Client: My target is a methylated-DNA-[protein]-cysteine S-methyltransferase DNA binding domain-containing protein from the Microgenomates group, possibly just one domain of it: MKLDKVFEIVSKIPKGKVMTYGQIAKILDTNPRLVGFALHRNKDIEKVPCHRVVKSDGHLATGYAHGGIEKQRDKLEQEGILFAGNRIDLQKSLFS

My starting antibody Fv is: VH: QVQLQHSGGGLEQPGGSLRISCAASGFTFNDFEMSWVRQAPGKGLQWVSTIYTLFDITHYADSVRGRFTVSRDTSKNMVYLQMNSLRVEDTALYYCVKTQGTTLFWGQGTLVTVSS VL: DIQMTQSPATLSVSPGETVTLSCRASQSVDSNLAWYRHKAGQAPMILVSGASNRASGAPARFSGSGYGTEFTLTITSLQSEDFAVYYCLQFFSPRRTFGQGTKVEVK

Computed backbone of the complex, before any changes:
């Protein structure tokens, strides 16, 4: 699995949008677990905004490496993402 | 209006090389995937390769992997297909295709003939 | 690559008939399956996406169904423009694959 390719895709997700692990996995012809593994190793969150990657059901992953779910939610809300409870409305927020 | 203009087809011998090109206009180039699809004489449609233009990520049908390379030039809105180690079965009309979801926008095609 | 197998290869029918075309995938593609009509000299026209969702602009006589590995396209009351080649396409994988096509021709 190519870490650089995951980072290349994520670096292009604009503020106010998200992608899912499944979306990225499909583009790379791989599985979502490997995408998660790559993002867990992200060392430059300014260039690779891995907080903008979420689960396919709109929930945040429990393993967000840069401060956990609460920090990821804070970043997304600051960027204008709307939550209904603990879930993002992917119809409104998905980058495609 | 989506416009996909082909160039570079022709006749080549088995084992040879050829590059075909597609000039795209009428849409934001990096917002869409571009694909090559071919149709051999008397045969059906065959997907050949796709490039995710924003990410420069490429995929190939098994029959062409290792021989064909798809690429793009975002400054010129160009998609290329470099075809090496050509075989007789690569003879086909090659279409440049813009993908919007499941909607396909087709160019006119360019003929590639591989014959000794 | 995911193999898409269409049947029958050729279908000879009269205008006004109802026909059903089949497409089988070598592994599950869930609902990531589209149907196209391809008339000679024209670009393929999308008829159905997502296995069962009739595409905008596709005539109401076209309907699709299926999930996983088995899919059908039904054409009720065939019209003159329906004598063409039909393709299924899986878009489950970024290495997309067409079926080999079903030719629908006038009897």
């Amino acid at each position: 699995m190519k870490l650089d390719k995951v980072f290349e895709i994520v670096s292009k997700i604009p503020k106010g949008k998200v992608m899912t692990y499944g979306q990225i996995a499909k583009i790379l012809d791989t599985n979502p677990r490997l995408v998660g593994f790559a993002l867990h190793r992200n060392k430059d969150i300014e260039k690779v905004p891995c907080h903008r990657v979420v689960k396919s059901d709109g929930h945040l992953a429990t393993g967000y490496a840069h401060g956990g779910i609460e920090k990821q939610r804070d970043k997304l809300e600051q960027e204008g993402i709307l939550f209904a409870g603990n879930r993002i409305d992917l119809q409104k927020s998905l980058f495609s | 209006q989506v416009q996909l203009q082909h160039s570079g087809g022709g006749l080549e011998q088995p084992g040879g090389s050829l590059r075909i090109s597609c000039a795209a206009s009428g849409f934001t180039f990096n917002d869409f995937e571009m694909s090559w699809v071919r149709q051999a004489p008397g045969k059906g449609l065959q997907w050949v390769s796709t490039i995710y233009t924003l990410f420069d990520i490429t995929h190939y049908a098994d029959s062409v992997r290792g021989r064909f390379t798809v690429s793009r030039d975002t400054s010129k809105n160009m998609v290329y297909l470099q075809m090496n180690s050509l075989r007789v079965e690569d003879t086909a009309l090659y279409y440049c295709v813009k993908t919007q979801g499941t909607t396909l926008f087709w160019g006119q095609g360019t003929l590639v003939t591989v014959s000794s | 690559d995911i193999q898409m197998t269409q049947s029958p290869a050729t279908l000879s029918v009269s205008p006004g008939e109802t026909v059903t075309l089949s497409c089988r995938a070598s592994q599950s593609v869930d609902s990531n399956l589209a149907w196209y009509r391809h008339k000679a000299g024209q670009a393929p026209m999308i008829l159905v996406s997502g296995a069962s969702n009739r595409a905008s602009g596709a005539p109401a006589r076209f309907s699709g169904s299926g999930y996983g590995t088995e899919f059908t396209l039904t054409i009720t009351s065939l019209q003159s423009e329906d004598f063409a080649v039909y393709y299924c396409l899986q878009f489950f994988s970024p290495r997309r694959t067409f079926g080999q096509g079903t030719k629908v021709e006038v009897k």

How does it sit?

Consultant: Every structure and effect I describe comes from computer prediction rather than measurement. H: and L: mark the antibody's heavy and light chains, each numbered sequentially; unprefixed residues are the target's.

CDR-H2 lies against helical residues, including Ile9, Lys12, Ile27 and Leu28, and reaches Phe95 in a loop. CDR-L3 meets another loop at Asp29, where L:Pro94 packs and L:Arg95 forms a salt bridge.

Client: What is the expected effect of H:p.Tyr52Phe + H:p.Phe55Tyr? Both original rings rest on Ile27, and H:Phe55 also touches Ile9 and Lys12.

Consultant: The pair is expected to enhance binding and becomes the running best. Both rings keep their partners, so the contacts don't explain the gain.

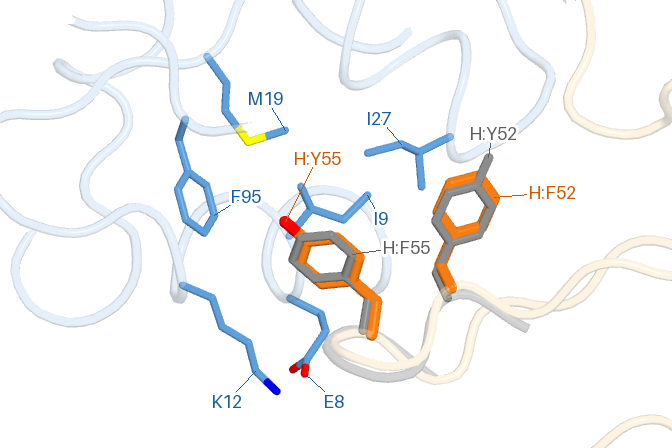
H:p.Tyr52Phe + H:p.Phe55Tyr near Ile9, Lys12 and Ile27, with old side chains gray, new ones orange and target residues blue. Each close-up shows one of several predicted models, with close polar atoms joined by dashes; the text goes by what most predictions agree on, which may be fewer bonds.

Client: Where does H:p.Tyr55Phe + L:p.Phe92Asn stand against the running best? H:Tyr55 covers Ile9, Lys12 and Ile27, while L:Phe92 in CDR-L3 grazes Lys26.

Consultant: About level in predicted binding, so it isn't kept. Both positions retain their contacts, and H:Arg72 comes near the similarly charged Lys12. Either ring seems to serve at H:55.

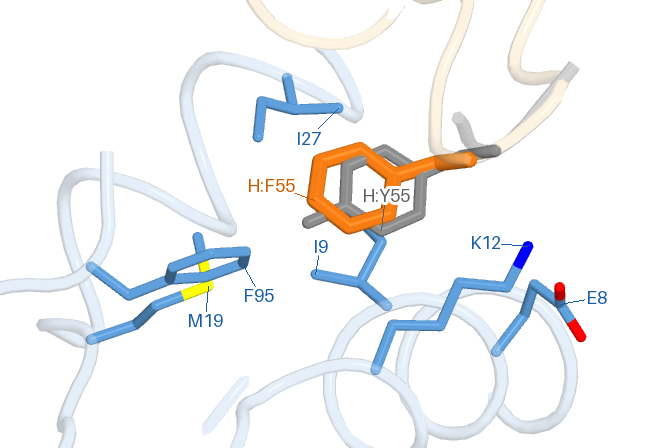
H:p.Tyr55Phe beside Ile9, Lys12 and Ile27.

Client: H:Leu54 packs against Lys12 and Phe95, with a backbone hydrogen bond to Lys12; L:Ser93 hydrogen-bonds to Asp29. True or false: H:p.Leu54Phe + L:p.Ser93Tyr weakens binding.

Consultant: True, it is predicted to become much weaker. No reliable pose emerges. Either larger ring might crowd the interface.

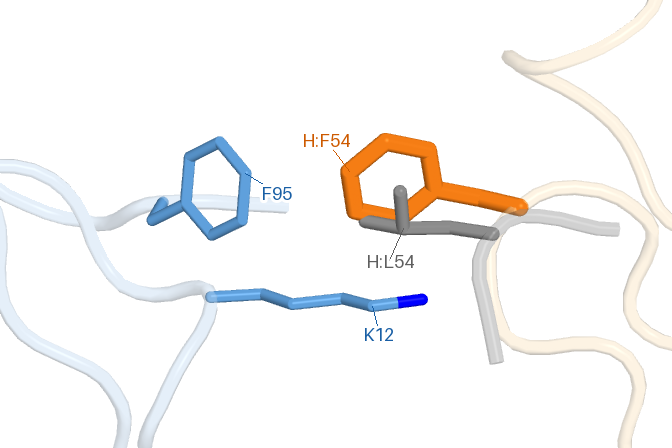
H:p.Leu54Phe beside Lys12 and Phe95.

Client: Is complex formation favoured by H:p.Leu54Tyr + L:p.Phe92Ile, replacing that same leucine and the ring brushing Lys26?

Consultant: It is strongly disfavoured in the prediction. H:Tyr54 still contacts Lys12 and Phe95 but loses the backbone hydrogen bond, perhaps because its bulk shifts the loop. L:Ile92 still brushes Lys26, and L:Arg95 gains packing against Asp29. Neither replacement can be singled out.

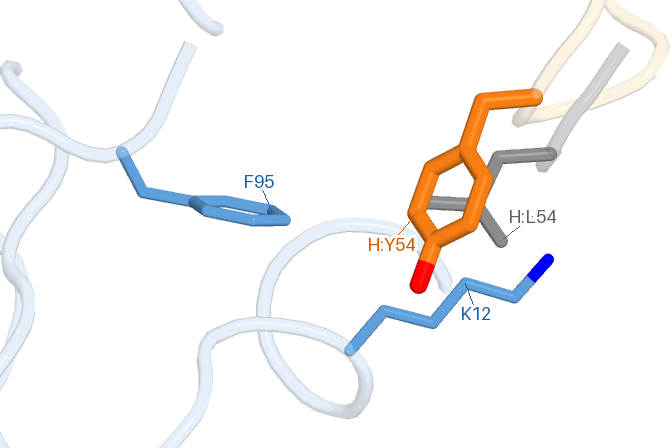
H:p.Leu54Tyr with Lys12 and Phe95.

Client: Is H:p.Tyr55Asn + H:p.Asp56Lys tighter or looser? The tyrosine covers Ile9, Lys12 and Ile27; the aspartate only skims Lys5.

Consultant: Far looser, by prediction, with no dependable pose. Asparagine probably cannot cover the isoleucines as a ring does, and the added lysine may repel Lys5.

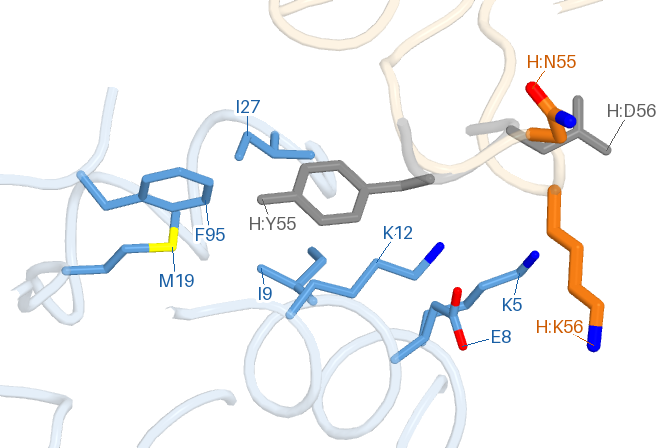
H:p.Tyr55Asn + H:p.Asp56Lys overlaid on the earlier pose, near Lys5, Ile9, Lys12 and Ile27.

Client: What should I expect from H:p.Leu54Asn alone, at the position touching Lys12 and Phe95?

Consultant: It is expected to diminish binding greatly. The backbone hydrogen bond survives, but packing against both residues disappears. Asparagine is similar in size yet polar, which suggests that leucine's hydrophobic surface matters.

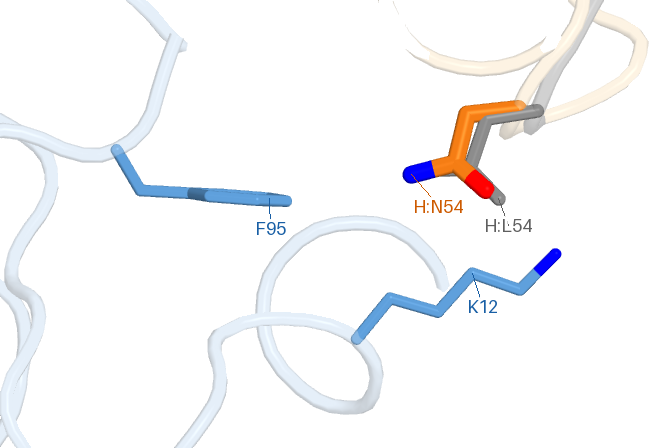
H:p.Leu54Asn next to Lys12 and Phe95.

Client: In the running best, L:Pro94 lies against Lys26 and Asp29. Where does L:p.Pro94Asp stand?

Consultant: Far behind in predicted binding, without a trustworthy pose. A carboxylate beside Asp29 probably brings repulsion and gives up nonpolar packing.

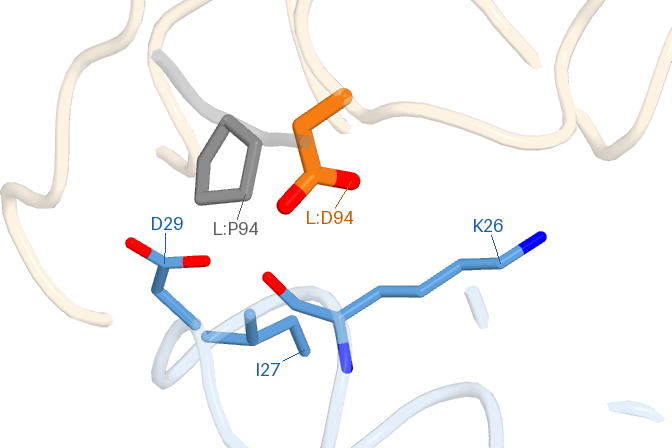
L:p.Pro94Asp near Lys26, Ile27 and Asp29.

Client: L:Phe92 grazes Lys26, and L:Ser93 hydrogen-bonds to Asp29. True or false: L:p.Phe92Tyr + L:p.Ser93Asp makes a weaker binder.

Consultant: True, and the predicted loss is large. L:Tyr92 packs against Lys26, but L:Asp93 has no lasting target contact. Repulsion from Asp29 is again plausible, though the pair leaves the cause open.

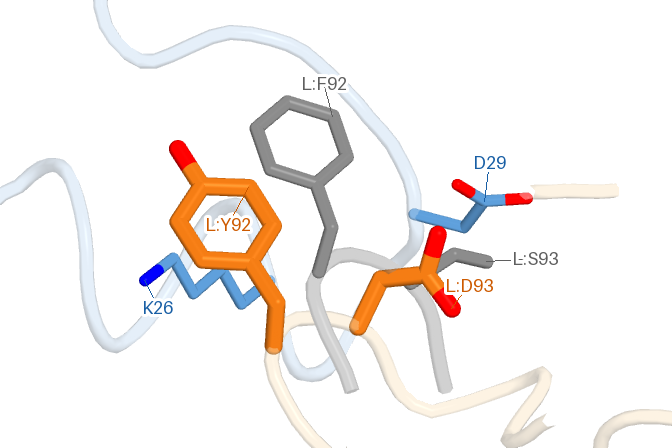
L:p.Phe92Tyr + L:p.Ser93Asp with Lys26 and Asp29.

Client: Does L:p.Ser93Gln + L:p.Pro94Val favour the complex? It replaces the serine bonded to Asp29 and the proline against Lys26 and Asp29.

Consultant: Predicted formation is essentially unaffected, and the running best stays. L:Val94 keeps proline's contacts, while L:Gln93 merely brushes Lys26. Serine's hydrogen bond appears dispensable here, and another compact nonpolar residue can apparently stand in for proline.

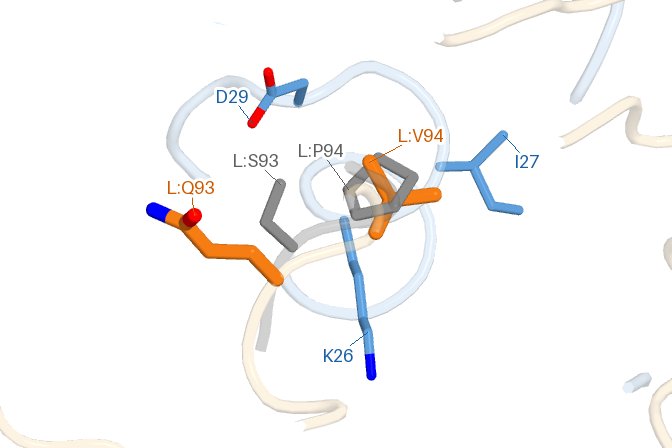
L:p.Ser93Gln + L:p.Pro94Val near Lys26, Ile27 and Asp29.

Client: Is H:p.Leu54Phe + H:p.Ile57Pro tighter or looser? The leucine meets Lys12 and Phe95; the isoleucine touches Lys5, Ile9, Ile27 and Leu28.

Consultant: It is modelled as much looser, with no credible pose. The ring may fit poorly, proline may distort CDR-H2, or both.

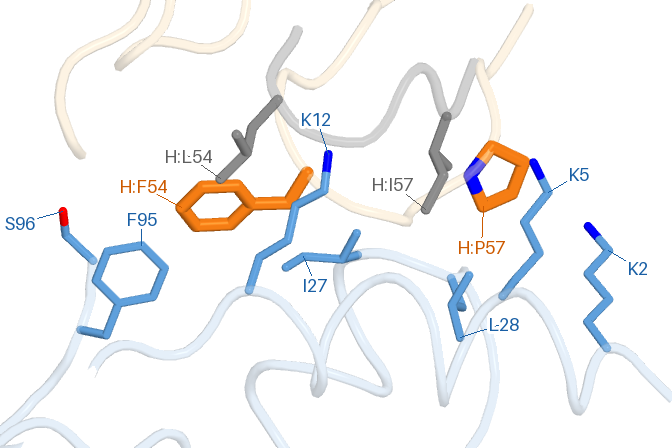
H:p.Leu54Phe + H:p.Ile57Pro overlaid on the earlier pose, near Lys12, Ile27, Leu28 and Phe95.

Client: Neither H:Thr103 nor H:Leu104, in CDR-H3, touches the target consistently. What is the expected effect of H:p.Thr103Asn + H:p.Leu104His?

Consultant: It is expected to enhance binding, and both replacements join the running best. Neither new residue makes steady contact. Elsewhere, H:Glu33 gains a salt bridge with Lys26 and L:Arg95 packs against Asp29, while H:Ile57 and H:His59 leave Leu28. The benefit may come indirectly, from a shift in how the antibody sits.

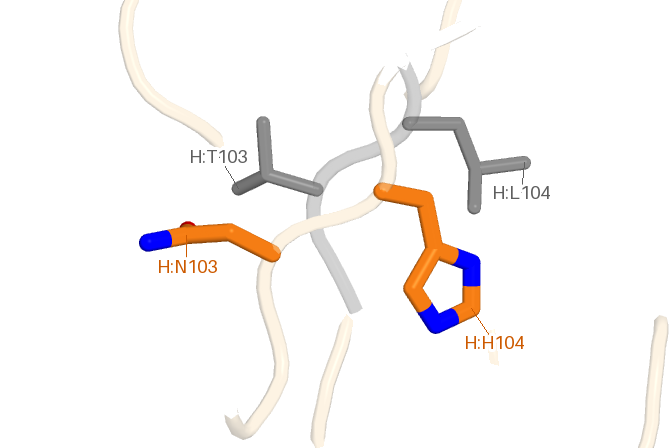
H:p.Thr103Asn + H:p.Leu104His, with the earlier binder overlaid on the new pose and no target residue close enough to draw.

Client: L:Arg96 in CDR-L3 sits close to the positively charged Lys26. Where does L:p.Arg96Trp stand?

Consultant: Ahead in predicted binding, so it becomes the running best. Tryptophan only grazes Lys26, and L:Arg95 stops packing against Asp29. Relief of charge repulsion is a likelier explanation than added contact.

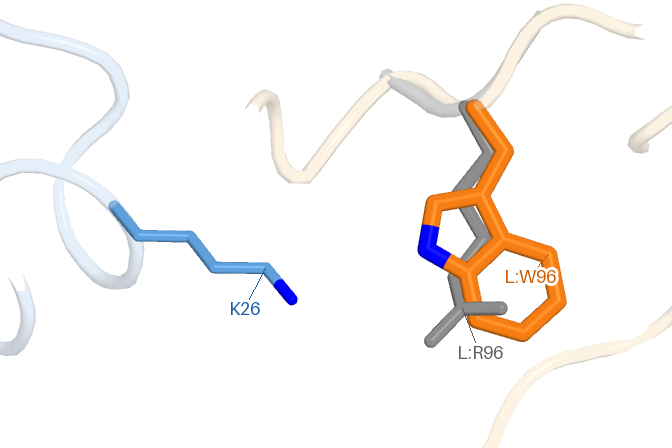
L:p.Arg96Trp beside Lys26.

Client: True or false: H:p.Tyr55Phe alone, at the ring covering Ile9, Lys12 and Ile27, weakens binding.

Consultant: False; predicted binding barely shifts, and tyrosine stays. Phenylalanine keeps all those partners, although H:Leu54 loses its packing against Lys12. The hydroxyl seems unimportant, hinting that the earlier gain owes more to H:Phe52.

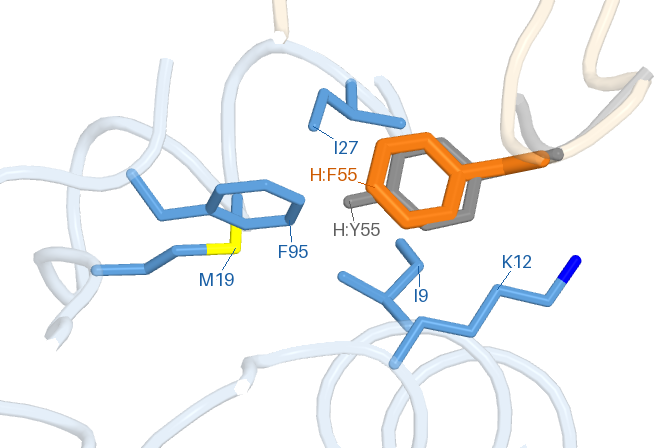
H:p.Tyr55Phe among Ile9, Lys12, Ile27 and Phe95.

Client: H:Asp31 in CDR-H1 skims Ser96, and L:Pro94 rests on Lys26 and Asp29. Is the complex favoured by H:p.Asp31Ile + L:p.Pro94Asn?

Consultant: It is predicted to be disfavoured. H:Ile31 makes no steady contact. L:Asn94 packs against Lys26 and hydrogen-bonds to its backbone, but leaves Asp29. The H:Glu33 salt bridge and H:Asn30's contact with Phe95 also vanish, and these losses probably outweigh the new bond.

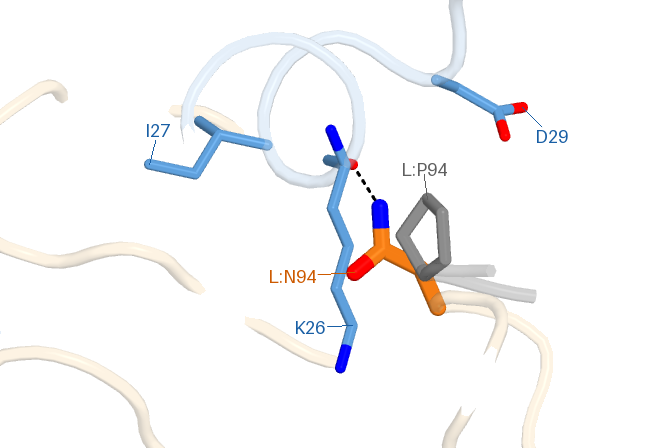
L:p.Pro94Asn with Lys26, Ile27 and Asp29.

Client: Is H:p.Leu54Asp + L:p.Pro94Gln tighter or looser? The leucine rests on Lys12 and Phe95, the proline on Lys26 and Asp29.

Consultant: Much looser in the prediction, with no reliable pose. Both packing positions turn polar, and any attraction between aspartate and Lys12 apparently fails to compensate.

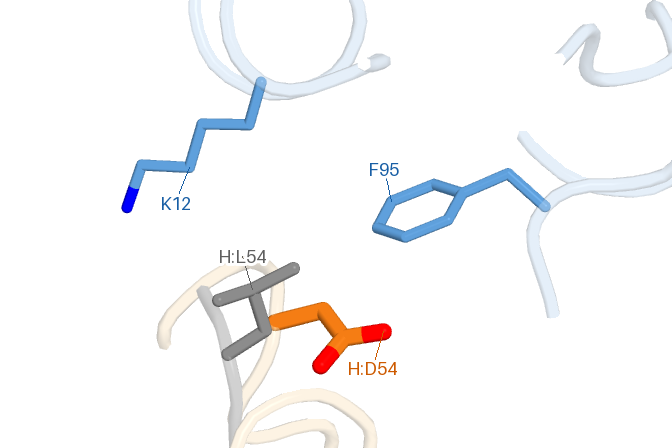
H:p.Leu54Asp overlaid on the earlier pose, beside Lys12 and Phe95.

Client: And the expected effect of H:p.Leu54Glu + L:p.Pro94Asp, at those same contacts?

Consultant: It is expected to diminish binding sharply, again leaving the pose uncertain. L:Asp94 carries a large predicted penalty by itself, so glutamate's share is unclear.

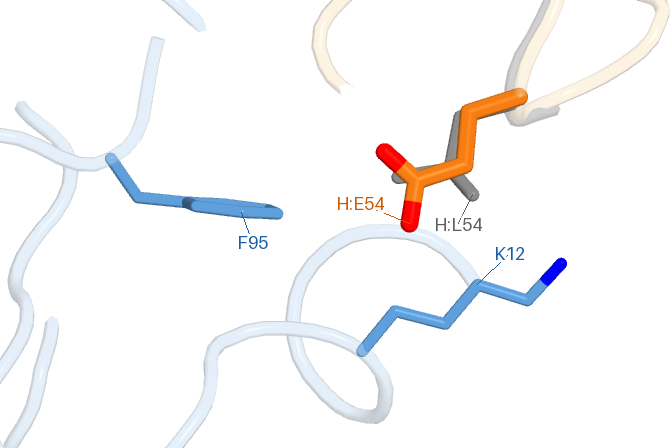
H:p.Leu54Glu overlaid on the earlier pose, beside Lys12 and Phe95.

Client: Which design is best overall?

Consultant: The one carrying H:p.Tyr52Phe + H:p.Phe55Tyr + H:p.Thr103Asn + H:p.Leu104His + L:p.Arg96Trp. Its interface is confidently modelled, and its predicted binding is far better than the starting design's. Its sequence is: VH: QVQLQHSGGGLEQPGGSLRISCAASGFTFNDFEMSWVRQAPGKGLQWVSTIFTLYDITHYADSVRGRFTVSRDTSKNMVYLQMNSLRVEDTALYYCVKTQGTNHFWGQGTLVTVSS VL: DIQMTQSPATLSVSPGETVTLSCRASQSVDSNLAWYRHKAGQAPMILVSGASNRASGAPARFSGSGYGTEFTLTITSLQSEDFAVYYCLQFFSPRWTFGQGTKVEVK

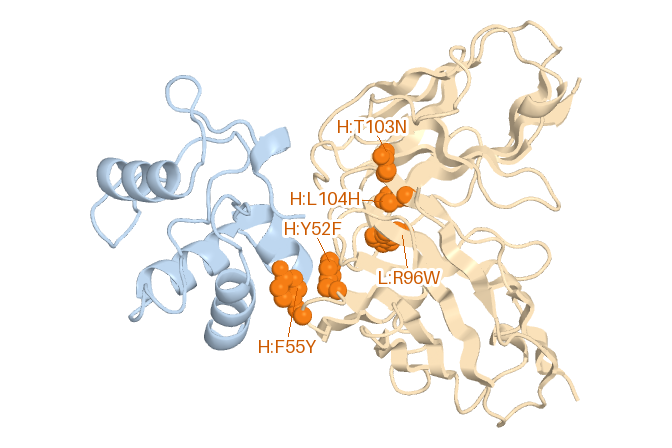
The final complex, with the target pale blue, the binder pale orange and side chains that differ from the start as orange spheres.

Client: What does this target want from a binder?

Consultant: The predictions favour hydrophobic cover over Ile9 and Ile27, supplied by H:Phe52, H:Ile57 and either aromatic ring tried at H:55, with H:His59 hydrogen-bonding to Ile27's backbone. They favour leucine at H:54, against Lys12 and Phe95. Every variant replacing it fares far worse, though only asparagine is tried alone.

Around Lys26, they favour a salt bridge from H:Glu33, a backbone hydrogen bond from L:Phe91 and uncharged tryptophan at L:96. Beside Asp29, L:94 suits a compact nonpolar residue, proline or apparently valine. The H:Asn103 and H:His104 pair seems to help from outside the interface.

They argue against acidic residues facing Asp29, positive charge near Lys26, and polar or bulky replacements for H:Leu54.